# Side-chain changes in a nanobody modelled against a regulator of nucleoside diphosphate kinase

Target, regulator of nucleoside diphosphate kinase from Verrucomicrobiota (possibly one domain): MNTIQVTQNDYNTLMELLARNPGETNDEKTRQGALLSELLRADILPEAEIAPDVITLRRRARLVELESGDVLDYTLVLPQEADVSEGRISILAPLGTAMLGFRRGDVFEWTMPGGTMKLKVENVLRG

Starting binder, a 113-residue nanobody (VHH): QVQLQESGGGLVQPGGSLRLSCAASGTTFLSFFMGWYRQAPGKERELVASITMSGRANYAESVEGRFTISRDNVKNTLYLQMNSLKPEDTAMYYCRDLTIDSWGQGTQVTVSS

This is the structural model for those sequences.
């Protein structure tokens, strides 16, 4: 449903990252397998042709959880750059992989063992 | 960068109570979605309870009514109040940040007569 849009360099980086981080738990393996499948179908585009409203590496996404109105505001980054106190989450983190490829106005479900939430992409900004 | 550190585990008699705490070092807040897991010897880790930033909680059937998860977003601390403890609750208990998939080192809870 969601189509990942990335540059060739980011695609190469993500494929290498997944190869070196195979996941240790069942949840991790499942999430990373799903991400790999989405990447294999990704649109590889020059930076200027990537849609401005799509969630991809180095972009800031403002999400609203529809039931509570809670706001989640994170920038999607590589794992080594992650720092949740600065609002940067890893693309390999559960929310990071879940939101990748969605666009402003999209509603998606994020399912974790503790529950399922509906999140709306309210805005996407360059990092 | 975020380090989760559990405390409050120990040895307790059946029917007793313990309160576990989880603090996030190196940050001023817990993330949106937090949880407690446990792992008994020879078994897989299982979700015990989870909680969102707004306080919506979910519990494993085996602990519902006996355990209460809570969070203090000002102190950046996650809690698990465990009442009416049973020998079956003996396990290593882990704090998990479900948003970013970060784990603590665990705290041992032993319920023994």
């Amino acid at each position: 449903m969601n189509t990942i849009q990335v540059t060739q360099n980011d695609y190469n980086t993500l494929m290498e990252l997944l190869a070196r981080n195979p996941g240790e738990t069942n949840d991790e393996k499942t999430r990373q397998g799903a991400l790999l499948s989405e990447l294999l179908r990704a649109d590889i585009l020059p930076e200027a042709e990537i849609a401005p409203d799509v969630i991809t590496l180095r972009r800031r996404a403002r999400l609203v959880e529809l039931e509570s109105g809670d706001v989640l505001d994170y920038t999607l980054v590589l794992p080594q750059e992650a720092d949740v106190s600065e609002g940067r989450i890893s693309i390999l983190a559960p929310l990071g992989t879940a939101m990748l490829g969605f666009r402003r106005g999209d509603v998606f479900e994020w399912t974790m063992p503790g529950g399922t939430m509906k999140l709306k992409v309210e805005n996407v900004l360059r990092g | 960068q975020v380090q989760l550190q559990e405390s409050g585990g120990g040895l307790v008699q059946p029917g007793g109570s313990l309160r576990l705490s989880c603090a996030a070092s190196g940050t001023t807040f817990l993330s949106f979605f937090m949880g407690w897991y446990r792992q008994a010897p020879g078994k897989e880790r299982e979700l015990v309870a989870s909680i969102t930033m707004s306080g919506r909680a979910n519990y494993a059937e085996s602990v519902e009514g006996r355990f209460t998860i809570s969070r203090d977003n000002v102190k950046n601390t996650l809690y698990l109040q465990m009442n009416s403890l049973k020998p079956e609750d003996t396990a290593m208990y882990y704090c998990r940040d479900l948003t970013i998939d970060s784990w603590g080192q665990g705290t041992q809870v032993t319920v023994s007569s």

The site combined nonpolar target residues (L72, V84, I89, P94, L95, W110, M112, M117), an acidic patch (E65, E67, D70), the P113–G114 loop and helical R31. All structures were predicted, and every outcome was computed from them rather than measured.

Numbering is sequential along each chain, not by an antibody scheme. All changes were made in the binder, and each mutant was compared with the parent sequence, the best design up to that point.

## 1. F33T/R56K

Binder F33, in CDR1, packed on target W110, M112 and M117, while R56, in CDR2, formed salt bridges with target E65 and E67. The mutant scored level with the parent sequence and was not kept. T33 retained only M112, K56 paired only with E67, and binder L98 gained contact with target P113. Both positions apparently tolerated smaller side chains.

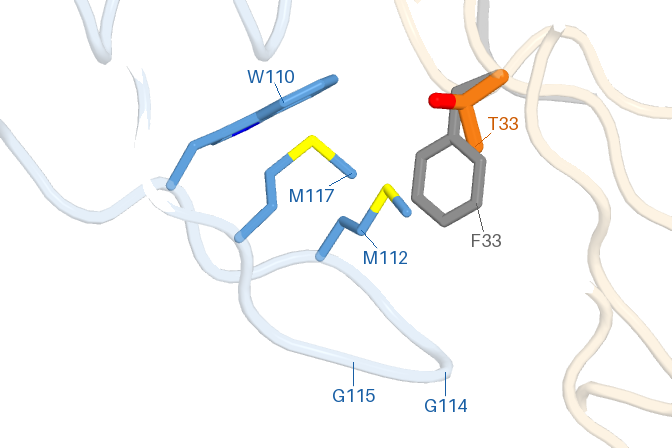
F33T near target W110, M112 and M117, with the old side chain gray, the new one orange and target residues blue. In every panel, a dashed line is a polar contact in that particular model; the text counts only contacts that most of the models share.

## 2. T27I/S54T

Binder T27 (CDR1) grazed target S85, and S54 (CDR2) lay lightly against target S68 and D70. The modelled interface deteriorated. I27 packed on S85, whereas T54 only brushed D70. These small shifts did not explain the decline.

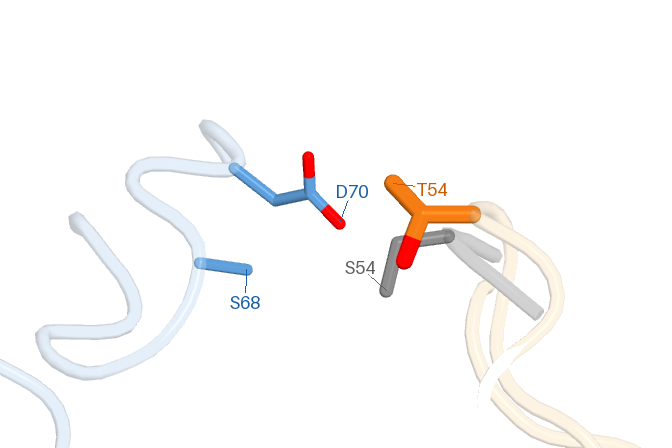
S54T beside target S68 and D70.

## 3. F29L/D101Y

In CDR1, binder F29 rested on target V84 and S85. In CDR3, D101 formed a salt bridge with target R31 and packed on P94, but sat near the like-charged target E28. The mutant came out behind in the prediction. It could not be placed reliably; reduced packing at 29 or added bulk at 101 may have been responsible.

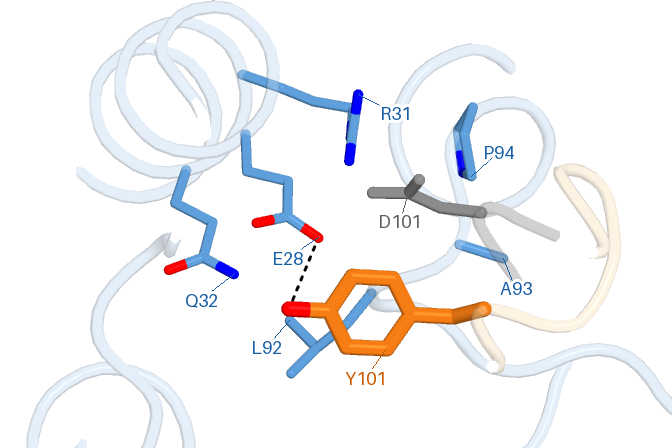
D101Y near target E28, R31 and P94.

## 4. N58Q/T99F

Binder N58 (CDR2) hydrogen-bonded to the backbone of target G114. T99 (CDR3) packed on target L95, and their backbones shared a hydrogen bond. This mutant was predicted to bind far worse. No dependable pose emerged, possibly because a phenyl ring disrupted the backbone pairing, although the longer Q58 could also have contributed.

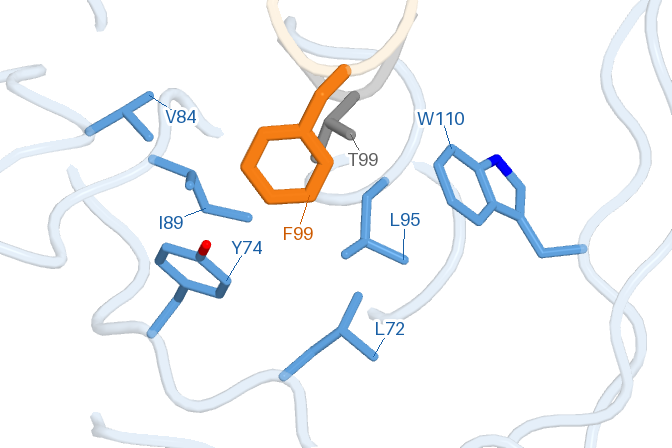
T99F among target Y74, I89, L95 and W110.

## 5. S54R/L98D

Binder S54 sat at the edge of target S68 and D70, and L98 (CDR3) packed on target M112. The mutant scored below the parent sequence. Yet R54 gained a salt bridge with D70 and a hydrogen bond to the S68 backbone, and binder L30 and F32 added packing. D98 remained against M112, where the cost of burying a charge may have outweighed these gains.

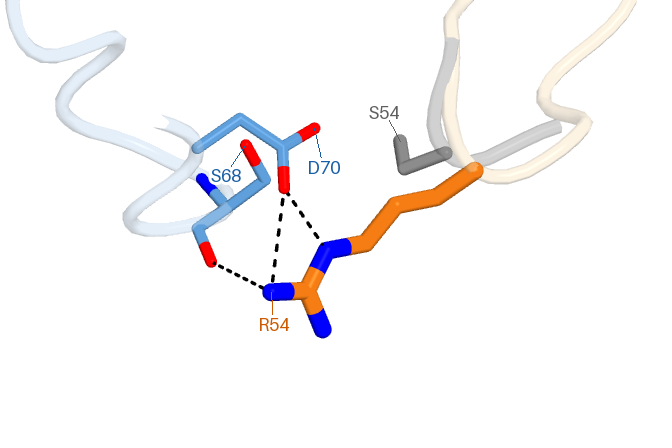
S54R beside target S68 and D70.

## 6. S54E

Binder S54, in slight contact with target S68 and D70, was changed alone. The modelled interface deteriorated sharply. The pose became uncertain, plausibly because glutamate brought negative charge to an already acidic patch.

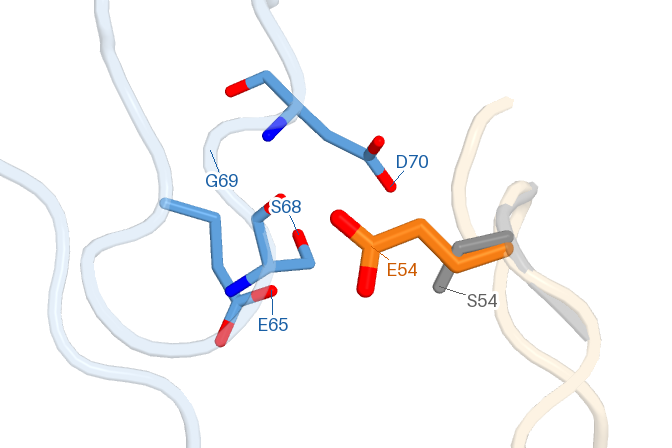
S54E laid onto the parent's pose, near target E65, S68 and D70.

## 7. S50I/D101E

Binder S50 (CDR2) just reached target G114, and D101 paired with target R31. The mutant fell far behind in the prediction, with no reliable placement. Preserving the charge at 101 was not sufficient here; either enlarged side chain may have crowded the interface.

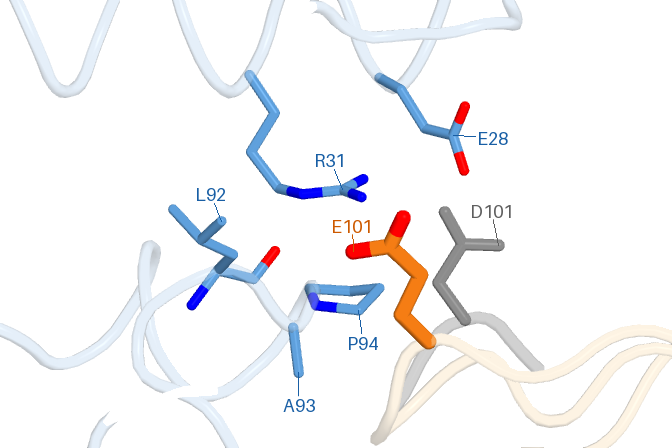
D101E near target E28, R31 and P94.

## 8. I100T/D101N

Binder I100 (CDR3) packed on target I89 and A93, next to the salt bridge from D101 to target R31. The mutant scored far below the parent sequence and lacked a trustworthy pose. Threonine offered less nonpolar surface and asparagine no charge, but their effects could not be separated.

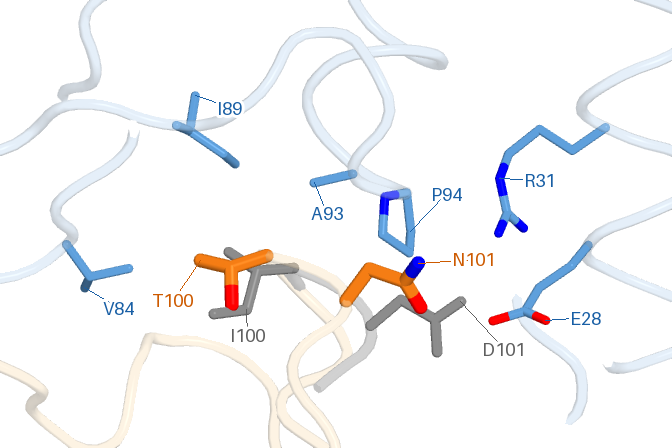
I100T/D101N near target R31, I89, A93 and P94.

## 9. F29M/F33L

Binder F29 lay on target V84 and S85, and F33 on target W110, M112 and M117. The modelled interface improved, and this mutant became the parent sequence. M29 kept S85, L33 kept all of the phenylalanine's partners, and the backbone of binder T27 gained a hydrogen bond to S85. Replacing the rings may have let CDR1 settle more closely, though neither change was isolated.

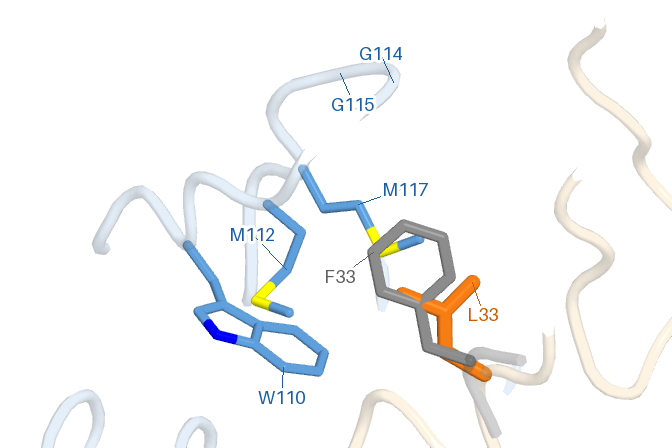
F33L against target W110, M112 and M117.

## 10. L33P/T99S

Binder L33 covered target W110, M112 and M117, while T99 paired with the target L95 backbone and packed on L95 and W110. Predicted binding was far worse, and the pose was unresolved. Proline may have distorted the CDR1 backbone, and serine lacked a methyl group that probably aided packing.

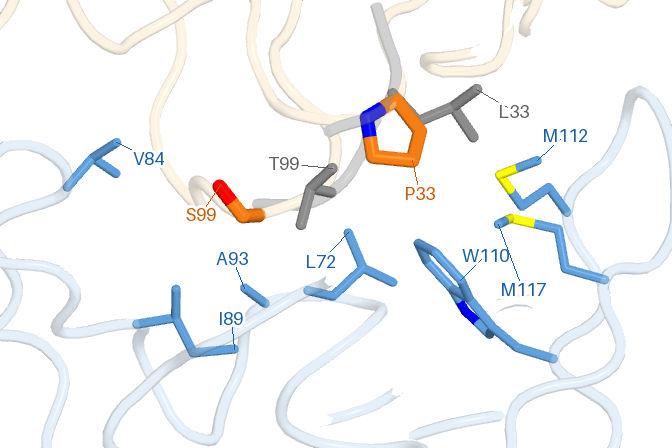
L33P/T99S near target I89, W110, M112 and M117.

## 11. M53R/R96Y

Binder M53 (CDR2) had no consistent target contact, and R96 (CDR3) lay near the like-charged target R31. The mutant came out behind in the prediction. R53 hydrogen-bonded to the target V71 backbone, Y96 grazed target P94, and CDR3 gained some packing. However, CDR1 lost its contacts with target S85 and a hydrogen bond to target Y74, which may have cost more than relieving the repulsion returned.

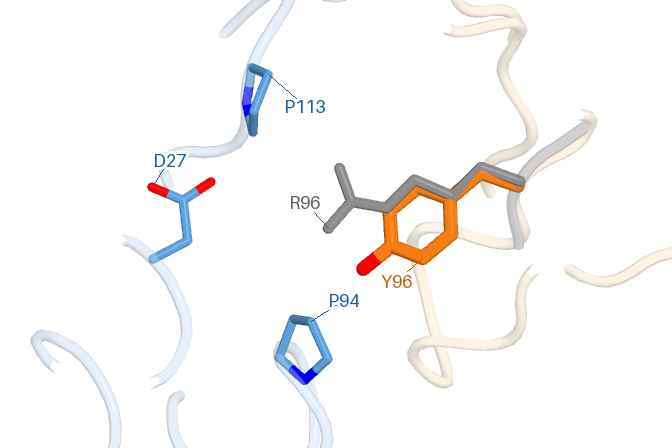
R96Y near target D27, P94 and P113.

## 12. L98Q

Binder L98 packed on target M112. With glutamine there, the design was predicted to bind better and became the parent sequence. Q98 hydrogen-bonded to the target P113 backbone, while binder I100 lost contact with target A93. A neutral amide probably suited this spot because it could reach an exposed carbonyl without burying a charge.

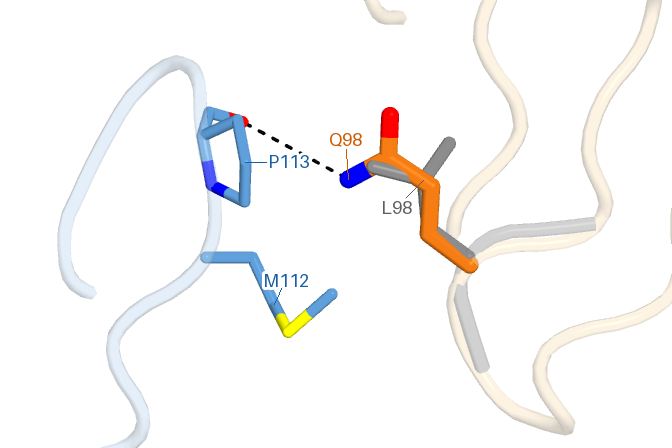
L98Q beside target M112 and P113.

## 13. R56K

Binder R56 formed salt bridges with target E65 and E67 and packed on E67. The prediction was essentially unchanged, and arginine was retained. K56 kept the E67 interactions alone, suggesting that the link to E65 was dispensable.

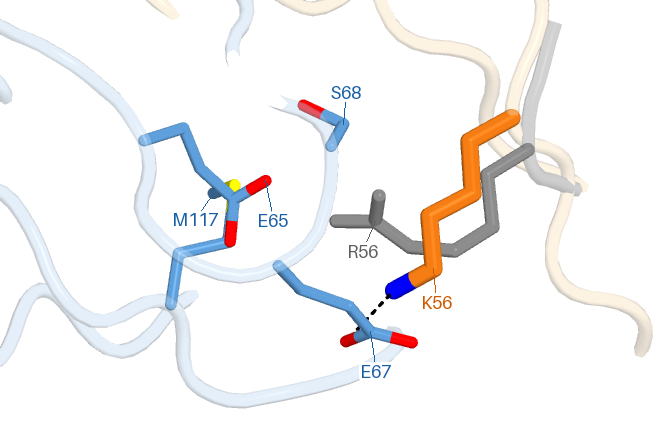
R56K near target E65 and E67.

## 14. Q98W/D101L

Binder Q98 bonded to the target P113 backbone, and D101 contacted target R31 and P94. The modelled interface deteriorated severely, leaving no credible pose. Two large hydrophobic side chains had replaced polar ones and may not have fitted beside CDR3.

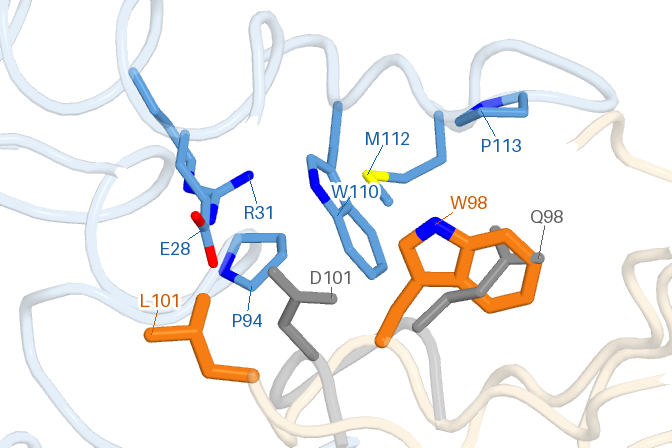
Q98W/D101L laid onto the parent's pose, near target R31, P94, M112 and P113.

## 15. S31G/L33M

Binder S31 (CDR1) lightly touched target Y74 and V84, and L33 packed on target W110 and M112. The mutant scored below the parent sequence. G31 skimmed target L72 and Y74, and M33 reached W110, G115 and M117 but left M112. Despite new packing elsewhere, binder F32 lost target D70 and W110, and binder T27 lost its hydrogen bond, suggesting an unfavorable shift of CDR1.

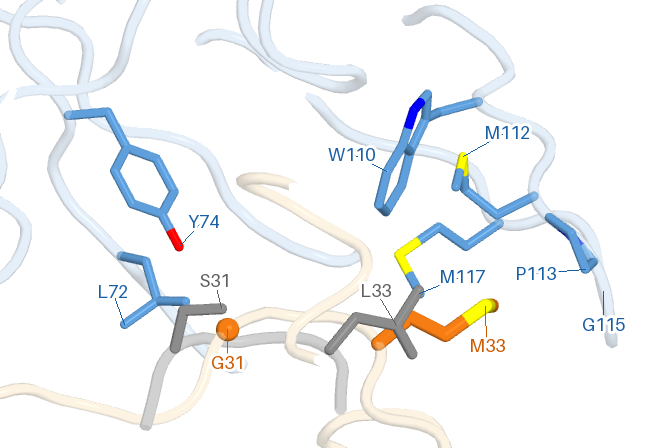
S31G/L33M near target L72, Y74, W110 and M117.

## 16. L33F/R96P

Binder L33 rested on target W110 and M112, and R96 remained close to target R31. The mutant was predicted to bind much worse. F33 packed on M112 and M117, P96 made no lasting contact, and hydrogen bonds from binder T27, Q98 and T99 disappeared. Since the starting design accommodated F33, proline distorting CDR3 was the likelier cause.

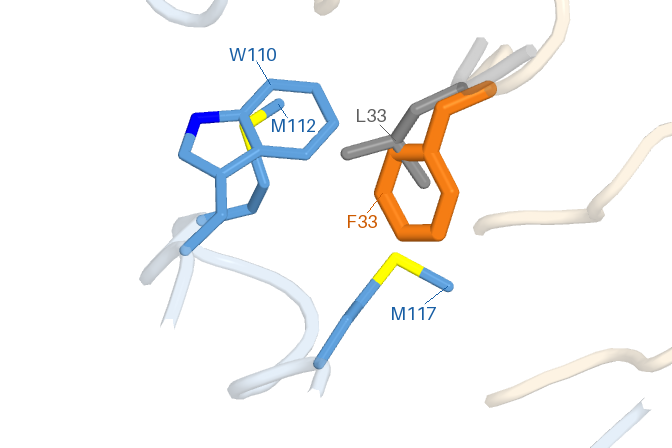
L33F against target W110, M112 and M117.

## 17. M29Y/D101G

Binder M29 packed on target S85, while D101 lay between target R31 and E28 and against P94. The mutant came out ahead in the prediction and became the parent sequence. Y29 packed on target Y74 and V84, G101 barely reached P94, and binder M53 gained contact with target D70. The R31 salt bridge was lost, as were hydrogen bonds from binder T27, S54 and Q98. Aromatic packing, relief of repulsion from E28 or a more flexible CDR3 may have compensated.

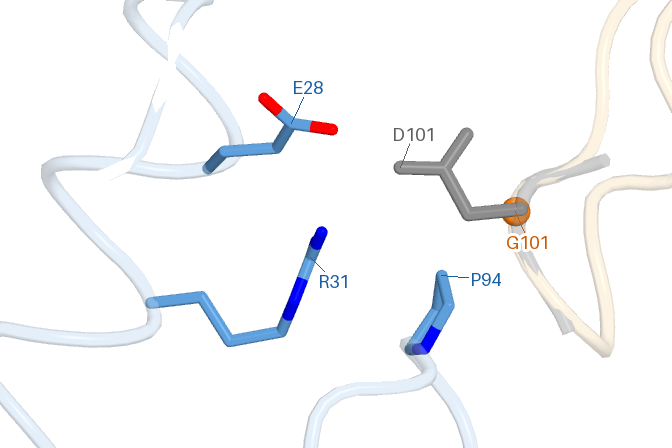
D101G near target E28, R31 and P94.

## 18. N58T

Binder N58 packed on target G114 and hydrogen-bonded to its backbone. The mutant scored about the same as the parent sequence and was not adopted. T58 preserved the hydrogen bond, probably the feature that mattered, while binder T99 lost contact with target W110.

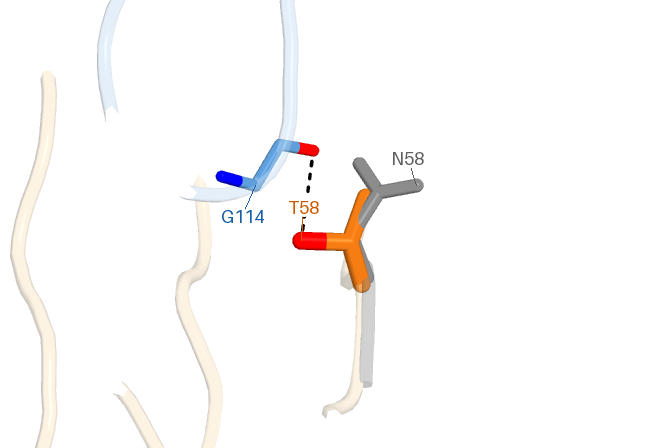
N58T beside target G114.

## Best design and preferences of the site

Mutant 17 was the best overall, carrying F29Y/F33L/L98Q/D101G relative to the start. It scored far above the starting design, with a confidently predicted interface.

Final sequence: QVQLQESGGGLVQPGGSLRLSCAASGTTYLSFLMGWYRQAPGKERELVASITMSGRANYAESVEGRFTISRDNVKNTLYLQMNSLKPEDTAMYYCRDQTIGSWGQGTQVTVSS

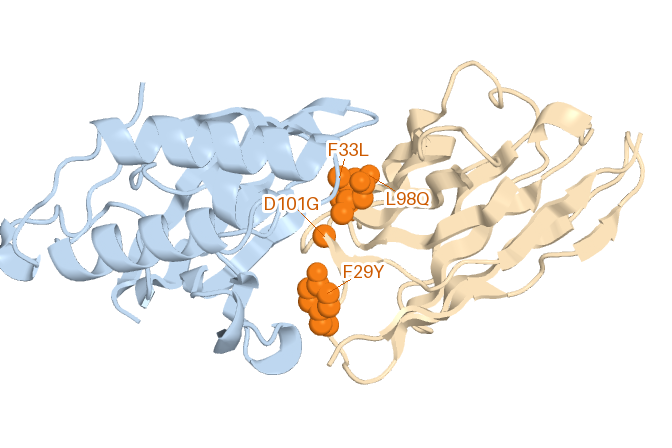
The final complex, with the target pale blue, the binder pale orange and side chains differing from the start as orange spheres.

The predictions favored nonpolar coverage by CDR1: binder Y29 on target Y74 and V84, F32 on L72, W110 and M117, and L33 on W110 and M112. In CDR3, binder T99 paired with the target L95 backbone and I100 packed on V84 and I89; every mutant altering either fell far behind, though always with a second change. Glutamine at binder position 98 was the only isolated improvement, although it finally packed on M112 without its hydrogen bond. At 101, glycine accompanied a gain, so the salt bridge to target R31 was not essential.

In CDR2, the predictions were compatible with arginine or lysine at 56, facing target E67, and a small hydrogen-bonding side chain at 58, facing G114. They favored keeping serine at 54 and clearly disfavored glutamate there. On the weaker evidence of paired changes, they also argued against proline at 33 or 96, aspartate or tryptophan at 98, and side chains larger than aspartate at 101.